Q: The target is the GST C-terminal domain of maleylpyruvate isomerase from Ralstonia sp: DADGRQRVRALAAIVGCDIHPINNRRILEYLRKTFGADEAAINAWCGTWISAGFDAYEALLAVDPKRGRYSFGDTPTLADCYLVPQVESARRFQVDLTPYPLIRAVDAACGELDAFRRAAPAAQPDSA

The starting binder is a nanobody, numbered sequentially along its chain: QVQLVESGGGSVQAGGSLRLSCAASGVTFRTLFLGWFRQAPGKQREFVAAILLRPGLTYYADSVKGRFTITRDNAKNTMYLQMDSLKPEDTAVYYCNAGDVSRGGDLEQYWGQGTQVTVSS

Predicted complex (target, then binder):
Amino acid sequence: DADGRQRVRALAAIVGCDIHPINNRRILEYLRKTFGADEAAINAWCGTWISAGFDAYEALLAVDPKRGRYSFGDTPTLADCYLVPQVESARRFQVDLTPYPLIRAVDAACGELDAFRRAAPAAQPDSA
Amino acid sequence: QVQLVESGGGSVQAGGSLRLSCAASGVTFRTLFLGWFRQAPGKQREFVAAILLRPGLTYYADSVKGRFTITRDNAKNTMYLQMDSLKPEDTAVYYCNAGDVSRGGDLEQYWGQGTQVTVSS
Repeated sequence: DADGRQRVRALAAIVGCDIHPINNRRILEYLRKTFGADEAAINAWCGTWISAGFDAYEALLAVDPKRGRYSFGDTPTLADCYLVPQVESARRFQVDLTPYPLIRAVDAACGELDAFRRAAPAAQPDSA
Repeated sequence: QVQLVESGGGSVQAGGSLRLSCAASGVTFRTLFLGWFRQAPGKQREFVAAILLRPGLTYYADSVKGRFTITRDNAKNTMYLQMDSLKPEDTAVYYCNAGDVSRGGDLEQYWGQGTQVTVSS
């Protein structure tokens, strides 16, 4: 419904508008080349913005009465499509995810779908 | 939109000190850094110092390390550049700078009008 679509868009926007653009390669290269930031500084930068976004995301999950197995209800939505890659980036930048049990639960649930879909036939065209 | 107004420039003898101020308005969550660049006559604009607003890390060009200090007063939305042990080579127009990120991930930069610093021997 319209309320649910707005909720899904809000969750997706945290990742897509508030984290991803700040940590893209163009921004990271500017920090490296113009300011001389080293890799530790780049990781700290990325982690700062990921943690800020996840704080908001976790808080929204915690107060949503329609929260289910995924970010909104029991069916994956666009919000989960943004969240899962961001959790992988968070692990790559060594962000402590301990404060985000709801995000971790949603990521784990989405991972079961990915593992199931990865088990789908890896049919490639045979040389005929 | 970020707006930046510099002040505090002037003339000083070598070895002296000056403190530049940059009043910043329109700073938002998307404002990534504030900084200072300078341009001497006949030269390209060059990086001097910057502060990443989160987590507050500071960076300096090699030519000013140990002599210049960048700080920020969040309550006043003002950034400062303390310039000590000034040399004639520091003579330039100093520009306050801010970098914002658009929703599309583009770095958008804003500049003040510049303030002249002149260091005489």

A: All structures and binding outcomes here are computed predictions, not measurements.

Q: Quick check on mutating the binder's Arg54 to Gly: gain, loss, or wash?

A: A predicted wash, so the baseline stays. In CDR2, arginine rests against target Trp49, whereas glycine only grazes Thr48 and Trp49. Binder Pro55 and Leu57 pick up contacts, which may compensate.

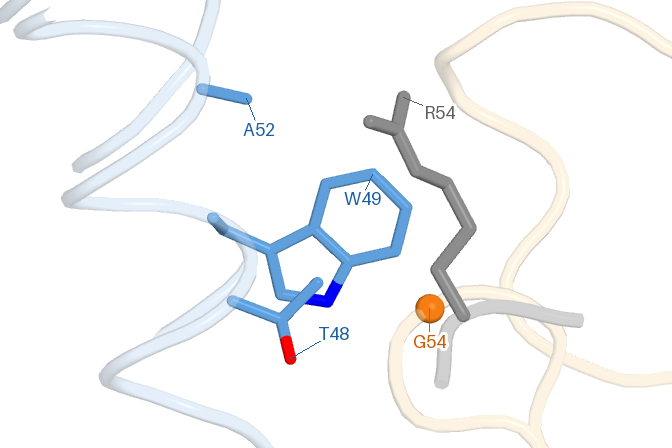
Arg54 to Gly near target Thr48, Trp49 and Ala52, with the old side chain gray, the new orange and target residues blue. Only one of the repeated predictions is pictured each time, with dashes for its possible hydrogen bonds; some don't hold up in repeat predictions, and the text doesn't count them.

Q: Does Phe33 to Trp make this a better binder?

A: Yes, in the prediction, and it becomes the baseline. This CDR1 residue keeps target Tyr30 and Phe35 and now reaches Leu31. The larger ring probably covers that hydrophobic patch more fully.

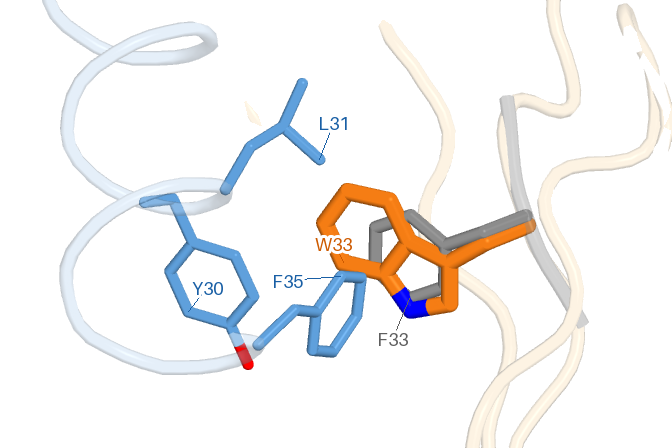
Phe33 to Trp beside target Tyr30, Leu31 and Phe35.

Q: Which direction does binding move with Arg54 to Phe, Tyr59 to Asn, Val101 to Ala and Gly104 to Ile?

A: Sharply downward, as modelled, so none is kept. The mutant cannot be placed reliably, leaving no new contacts to interpret. Previously, Tyr59 in CDR2 met target Phe35 and Ala37, and Val101 in CDR3 met target Pro21 and Ile22. Shrinking both may cost hydrophobic contact, but no single mutation can be blamed.

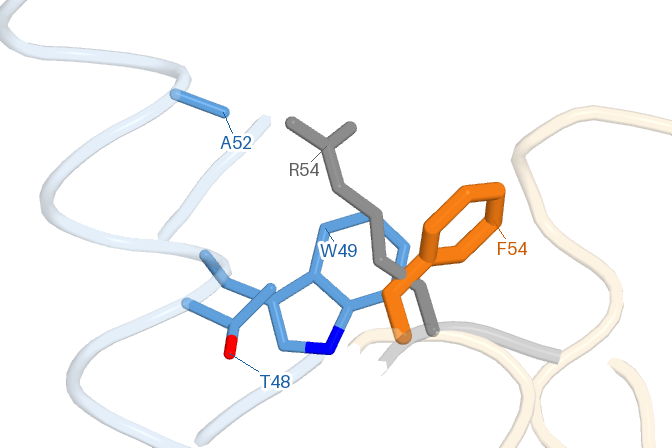
Arg54 to Phe with target Thr48, Trp49 and Ala52.

Q: Would Gly104 to Asp be a step backward?

A: No, the prediction is more like standing still, and glycine stays. This CDR3 position has no consistent contact, and aspartate only brushes target Arg26, without forming a salt bridge.

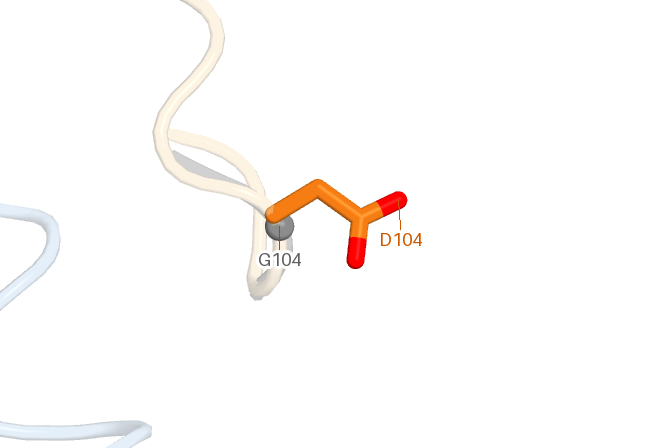
Gly104 to Asp, with no target residue close enough to draw.

Q: What does Arg54 to Leu do to affinity?

A: It leaves predicted affinity alone, and the baseline holds. Leucine lies against target Thr48 and Trp49 as arginine does, suggesting that the charge matters little.

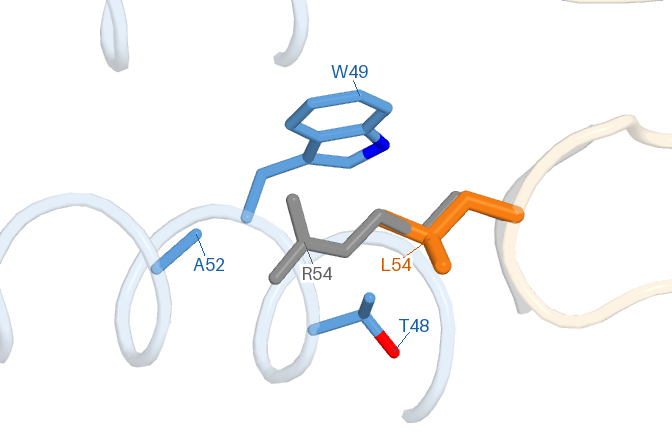
Arg54 to Leu near target Thr48, Trp49 and Ala52.

Q: Arg54 to Ala with Tyr59 to Ile: gain, loss, or wash?

A: A computed wash, so neither carries forward. Alanine gives up target Thr48 but still contacts Trp49, adding a backbone hydrogen bond to it. Isoleucine preserves the contacts with target Phe35 and Ala37. Binder Arg30 loses its salt bridge to target Asp18.

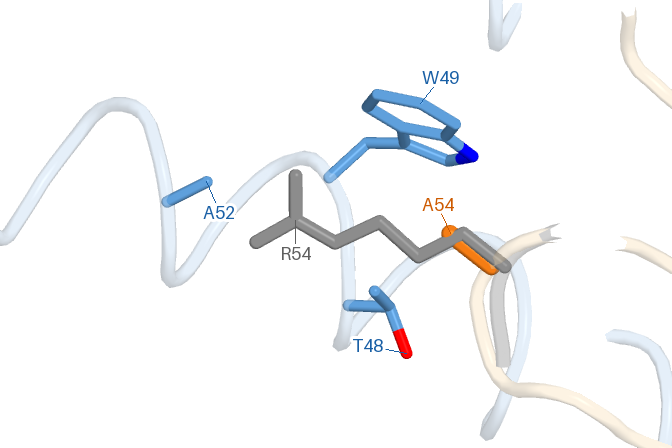
Arg54 to Ala near target Thr48, Trp49 and Ala52.

Q: Does Ser102 to Asp improve the binder?

A: No, it is predicted to be no different, and serine stays. Either side chain at this CDR3 position only skims target Pro21, which offers no charge to pair with.

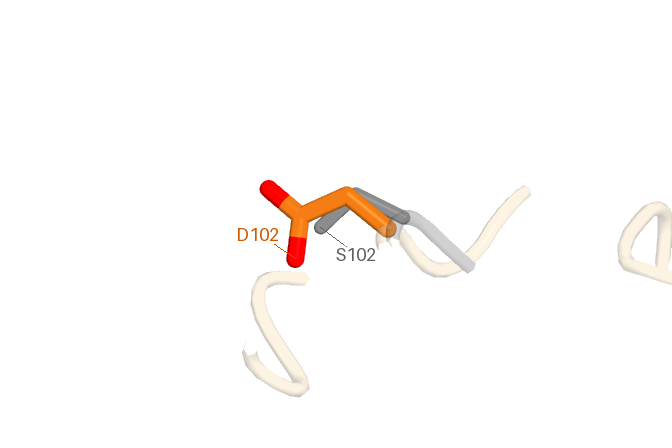
Ser102 to Asp, with no target residue near enough to show.

Q: Which way does binding move with Phe29 to Leu, Trp33 to Phe, Arg54 to Gly and Gln109 to Glu?

A: Downward in the prediction, so the baseline stands. Position 29 in CDR1 remains peripheral, Gly54 loosens its contact with target Thr48 and Trp49, and Glu109 in CDR3 keeps the hydrogen bond to target Tyr30. Phe33 loses target Leu31, a plausible cause given round two, though this round does not isolate it.

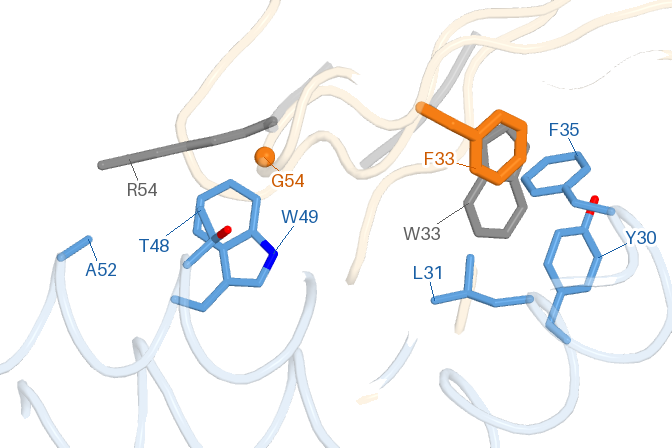
Trp33 to Phe and Arg54 to Gly with target Tyr30, Leu31, Phe35, Thr48 and Trp49.

Q: Would Phe29 to Asn with Tyr59 to Phe be a step backward?

A: No, a predicted step forward, and both join the baseline. Position 29 hardly meets the target either way. Phe59 keeps target Phe35 and Ala37 and adds Ala41, a nonpolar surface that may prefer a ring without a hydroxyl. This round cannot separate the two mutations.

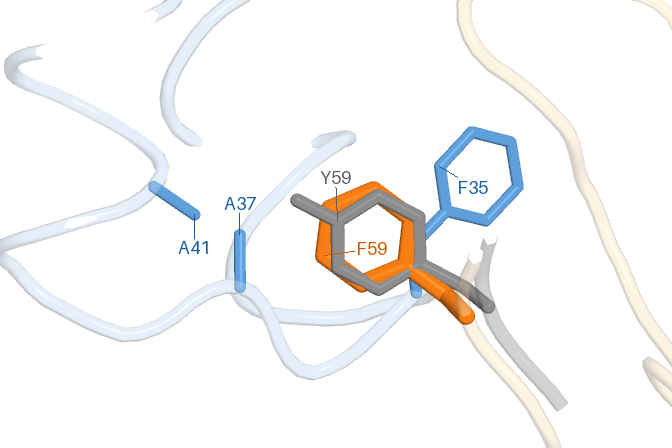
Tyr59 to Phe beside target Phe35, Ala37 and Ala41.

Q: What does Leu32 to Arg do to affinity?

A: It raises predicted affinity and is kept. This CDR1 residue retains target Ile22 and Trp45 and trades Ile27 for Trp49. Arginine's long chain and flat, charged tip often suit tryptophan rings, which may explain the gain. Binder Arg103 also gains contact with target Cys17.

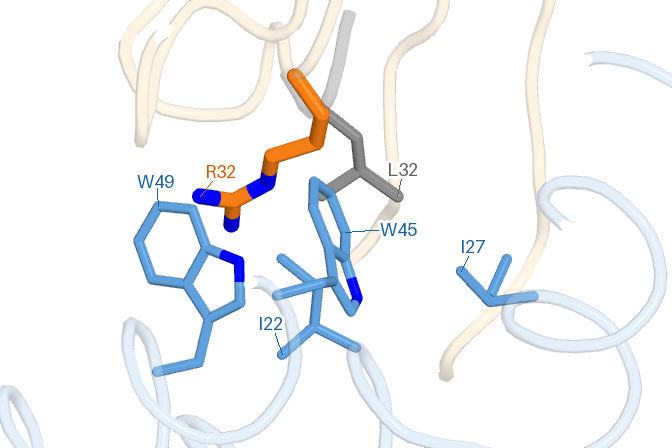
Leu32 to Arg among target Ile22, Ile27, Trp45 and Trp49.

Q: Phe59 back to Tyr: gain, loss, or wash?

A: A modelled loss, so phenylalanine stays. Tyrosine hydrogen-bonds to the backbone of target Ala41 and Trp45 but leaves Ala37. Meanwhile, binder Arg32, Trp33 and Leu52 lose target Trp45, Leu31 and Phe35, respectively. Accommodating the hydroxyl seems to shift the interface at a cost the new contacts do not repay.

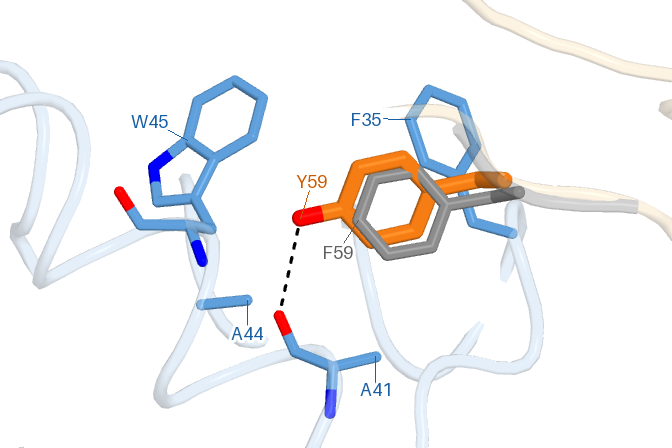
Phe59 to Tyr near target Phe35, Ala41, Ala44 and Trp45, with the old binder overlaid on the new.

Q: Does Asp106 to Trp make a better binder?

A: No, predicted binding is about the same, and the baseline is unchanged. This CDR3 residue swaps a salt bridge with target Arg26 for ring contact with it, apparently an even trade.

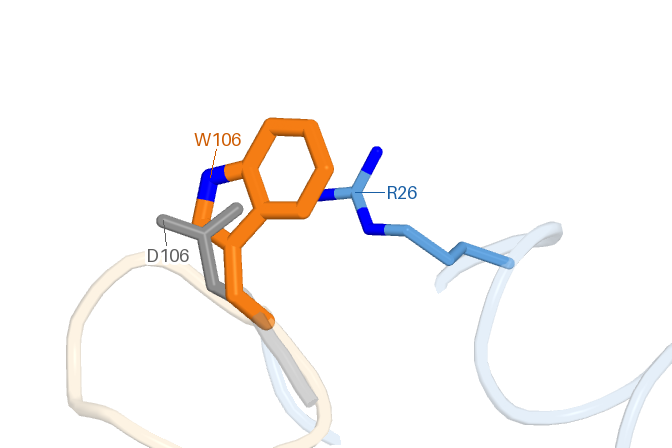
Asp106 to Trp beside target Arg26.

Q: Where does binding go with Arg32 to Ile, Arg54 to Asp, Leu57 to Ile and Leu107 to Ile?

A: Downward, as computed, and all are dropped. Ile32 gains target Ile27 but loses Ile22 and Trp49, while Asp54 only grazes Trp45, Thr48 and Trp49. Ile57 in CDR2 adds target Ala44, and Ile107 in CDR3 adds target Arg26 and Ile27. Thinner coverage of Trp49 may outweigh those additions, but the causes are entangled.

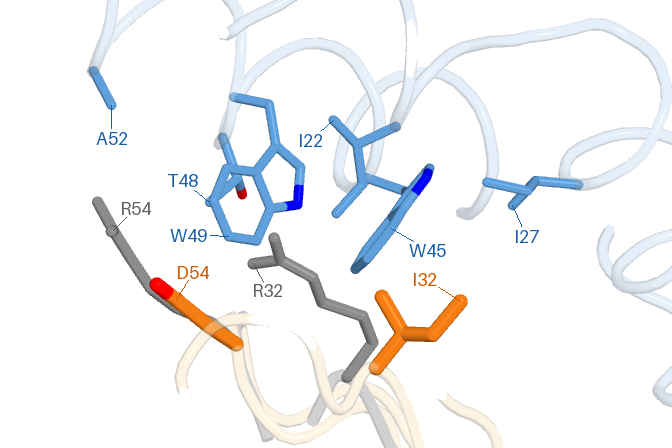
Arg32 to Ile and Arg54 to Asp with target Ile22, Ile27, Trp45, Thr48 and Trp49.

Q: Would Pro55 to Gln, Arg103 to Ala, Asp106 to Trp and Leu107 to Ile be a step backward?

A: No, a predicted step forward, and all four enter the baseline. In CDR2, Gln55 replaces proline's contact at target Ala44 with Trp45 and Thr48, hydrogen-bonding to the latter. In CDR3, Ala103 gives up a salt bridge to target Asp18, Trp106 leans on target Arg26, and Ile107 adds target Ile27 to Tyr30. Trp106 alone is neutral, so the others or the combination presumably account for the gain.

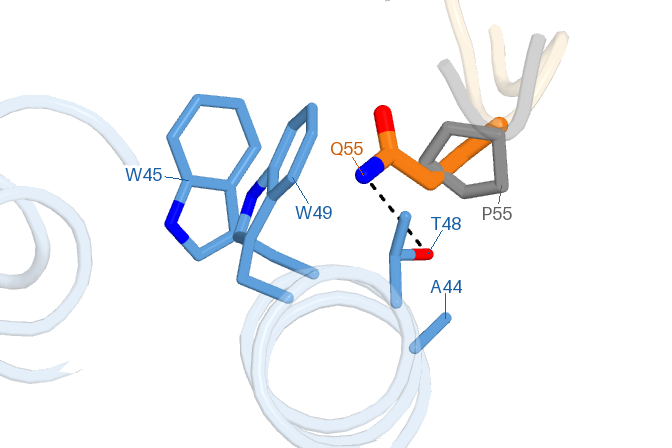
Pro55 to Gln near target Ala44, Trp45, Thr48 and Trp49.

Q: What does Gln55 to Lys do to affinity?

A: It reduces predicted affinity, so glutamine stays. Lysine loses target Trp45 and Thr48, including the hydrogen bond, and merely brushes Ser51. A neutral amide seems to fit against this helix better than a longer, charged chain.

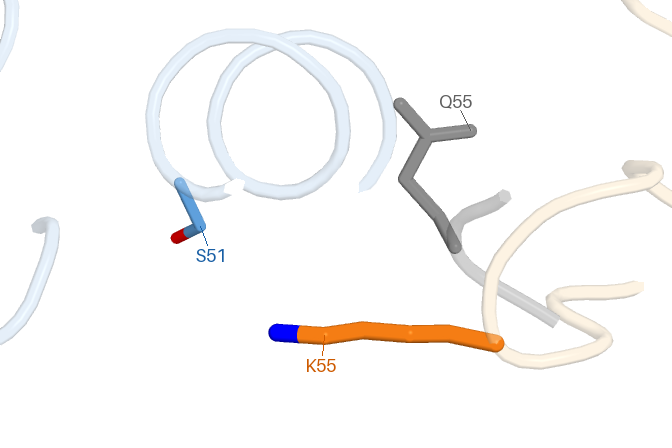
Gln55 to Lys near target Ser51, with the old binder overlaid on the new.

Q: Arg54 to Lys: gain, loss, or wash?

A: A predicted wash, and arginine remains. Both lie along target Thr48 and Trp49, consistent with this position's tolerance of glycine and leucine.

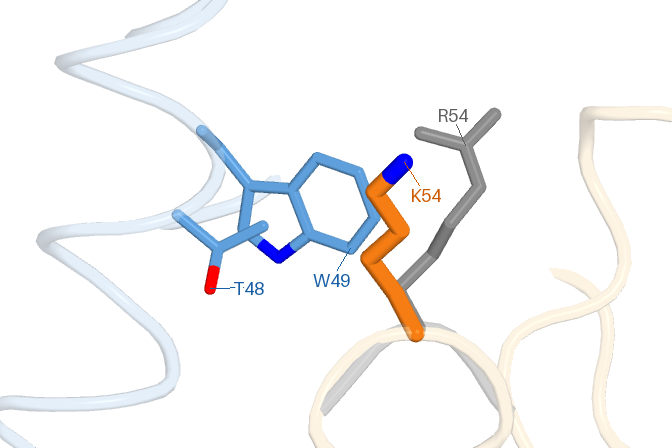
Arg54 to Lys beside target Thr48 and Trp49.

Q: Does Gly105 to Asp make this a better binder?

A: No, a far worse one by prediction, so glycine stays. Its backbone, in CDR3, hydrogen-bonds to target Asn24 and Arg26. Aspartate touches Asn24 and forms a salt bridge with Arg26, but those backbone bonds vanish. Glycine probably permits a close approach or loop shape that aspartate prevents.

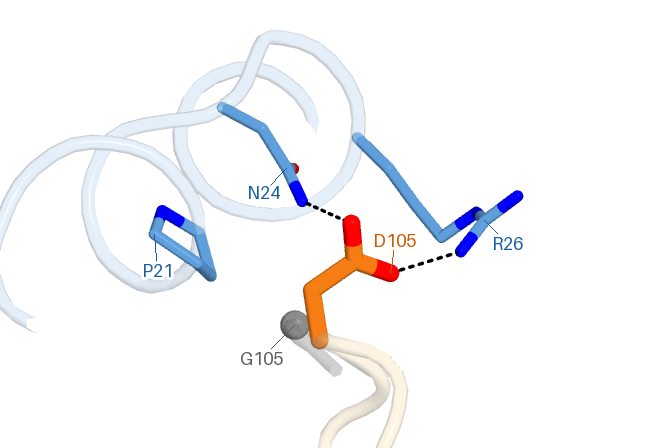
Gly105 to Asp near target Pro21, Asn24 and Arg26.

Q: Which direction does binding move with Trp33 to Tyr and Phe59 to Met?

A: Steeply downward, as modelled, and neither is kept. Tyr33 gains a hydrogen bond to target Tyr30 but loses Leu31, and Met59 loses target Ala41. Both may weaken the hydrophobic cover around target Phe35, though their shares are unknown.

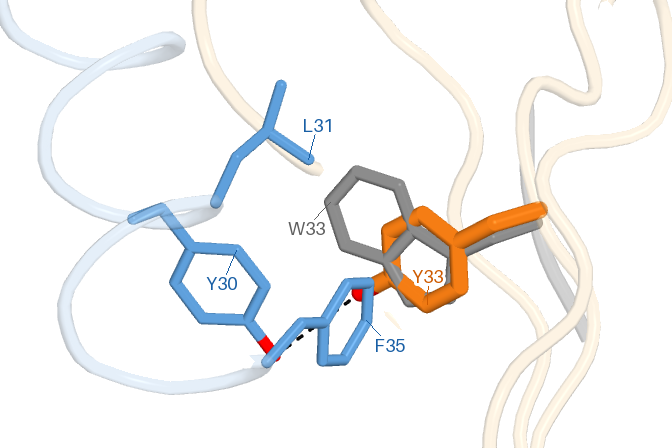
Trp33 to Tyr beside target Tyr30, Leu31 and Phe35.

Q: Which design is best overall?

A: The baseline from round fourteen, predicted to bind far better than the start, with a confidently modelled interface. It carries Asn29, Arg32, Trp33, Gln55, Phe59, Ala103, Trp106 and Ile107: QVQLVESGGGSVQAGGSLRLSCAASGVTNRTRWLGWFRQAPGKQREFVAAILLRQGLTFYADSVKGRFTITRDNAKNTMYLQMDSLKPEDTAVYYCNAGDVSAGGWIEQYWGQGTQVTVSS

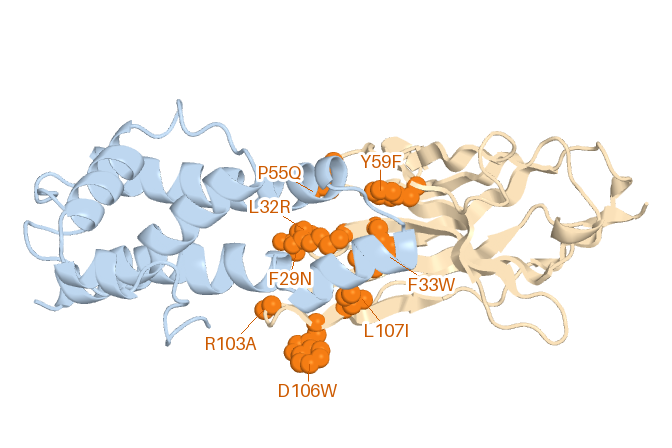
The final complex, with the target pale blue, the binder pale orange and the mutated side chains as orange spheres.

Q: What does this target want from a binder?

A: The predictions favor broad hydrophobic cover of its helices: Trp33 over target Tyr30, Leu31 and Phe35, and Phe59 over target Phe35, Ala37 and Ala41. They also favor the long Arg32 against target Trp45 and Trp49, the neutral, polar Gln55 at target Thr48, and Gly105 for backbone bonds to target Asn24 and Arg26. Binder Phe37, Phe47, Ala50 and Leu52 add nonpolar contact around target Thr34 and Phe35, though no round varies them.

Binder positions 54, 102, 104 and 106 tolerate the single mutations tried. The predictions disfavor Asp105, Lys55, Tyr59 and smaller rings at 33, and suggest avoiding a new hydrogen bond or salt bridge that comes at the expense of the surrounding fit.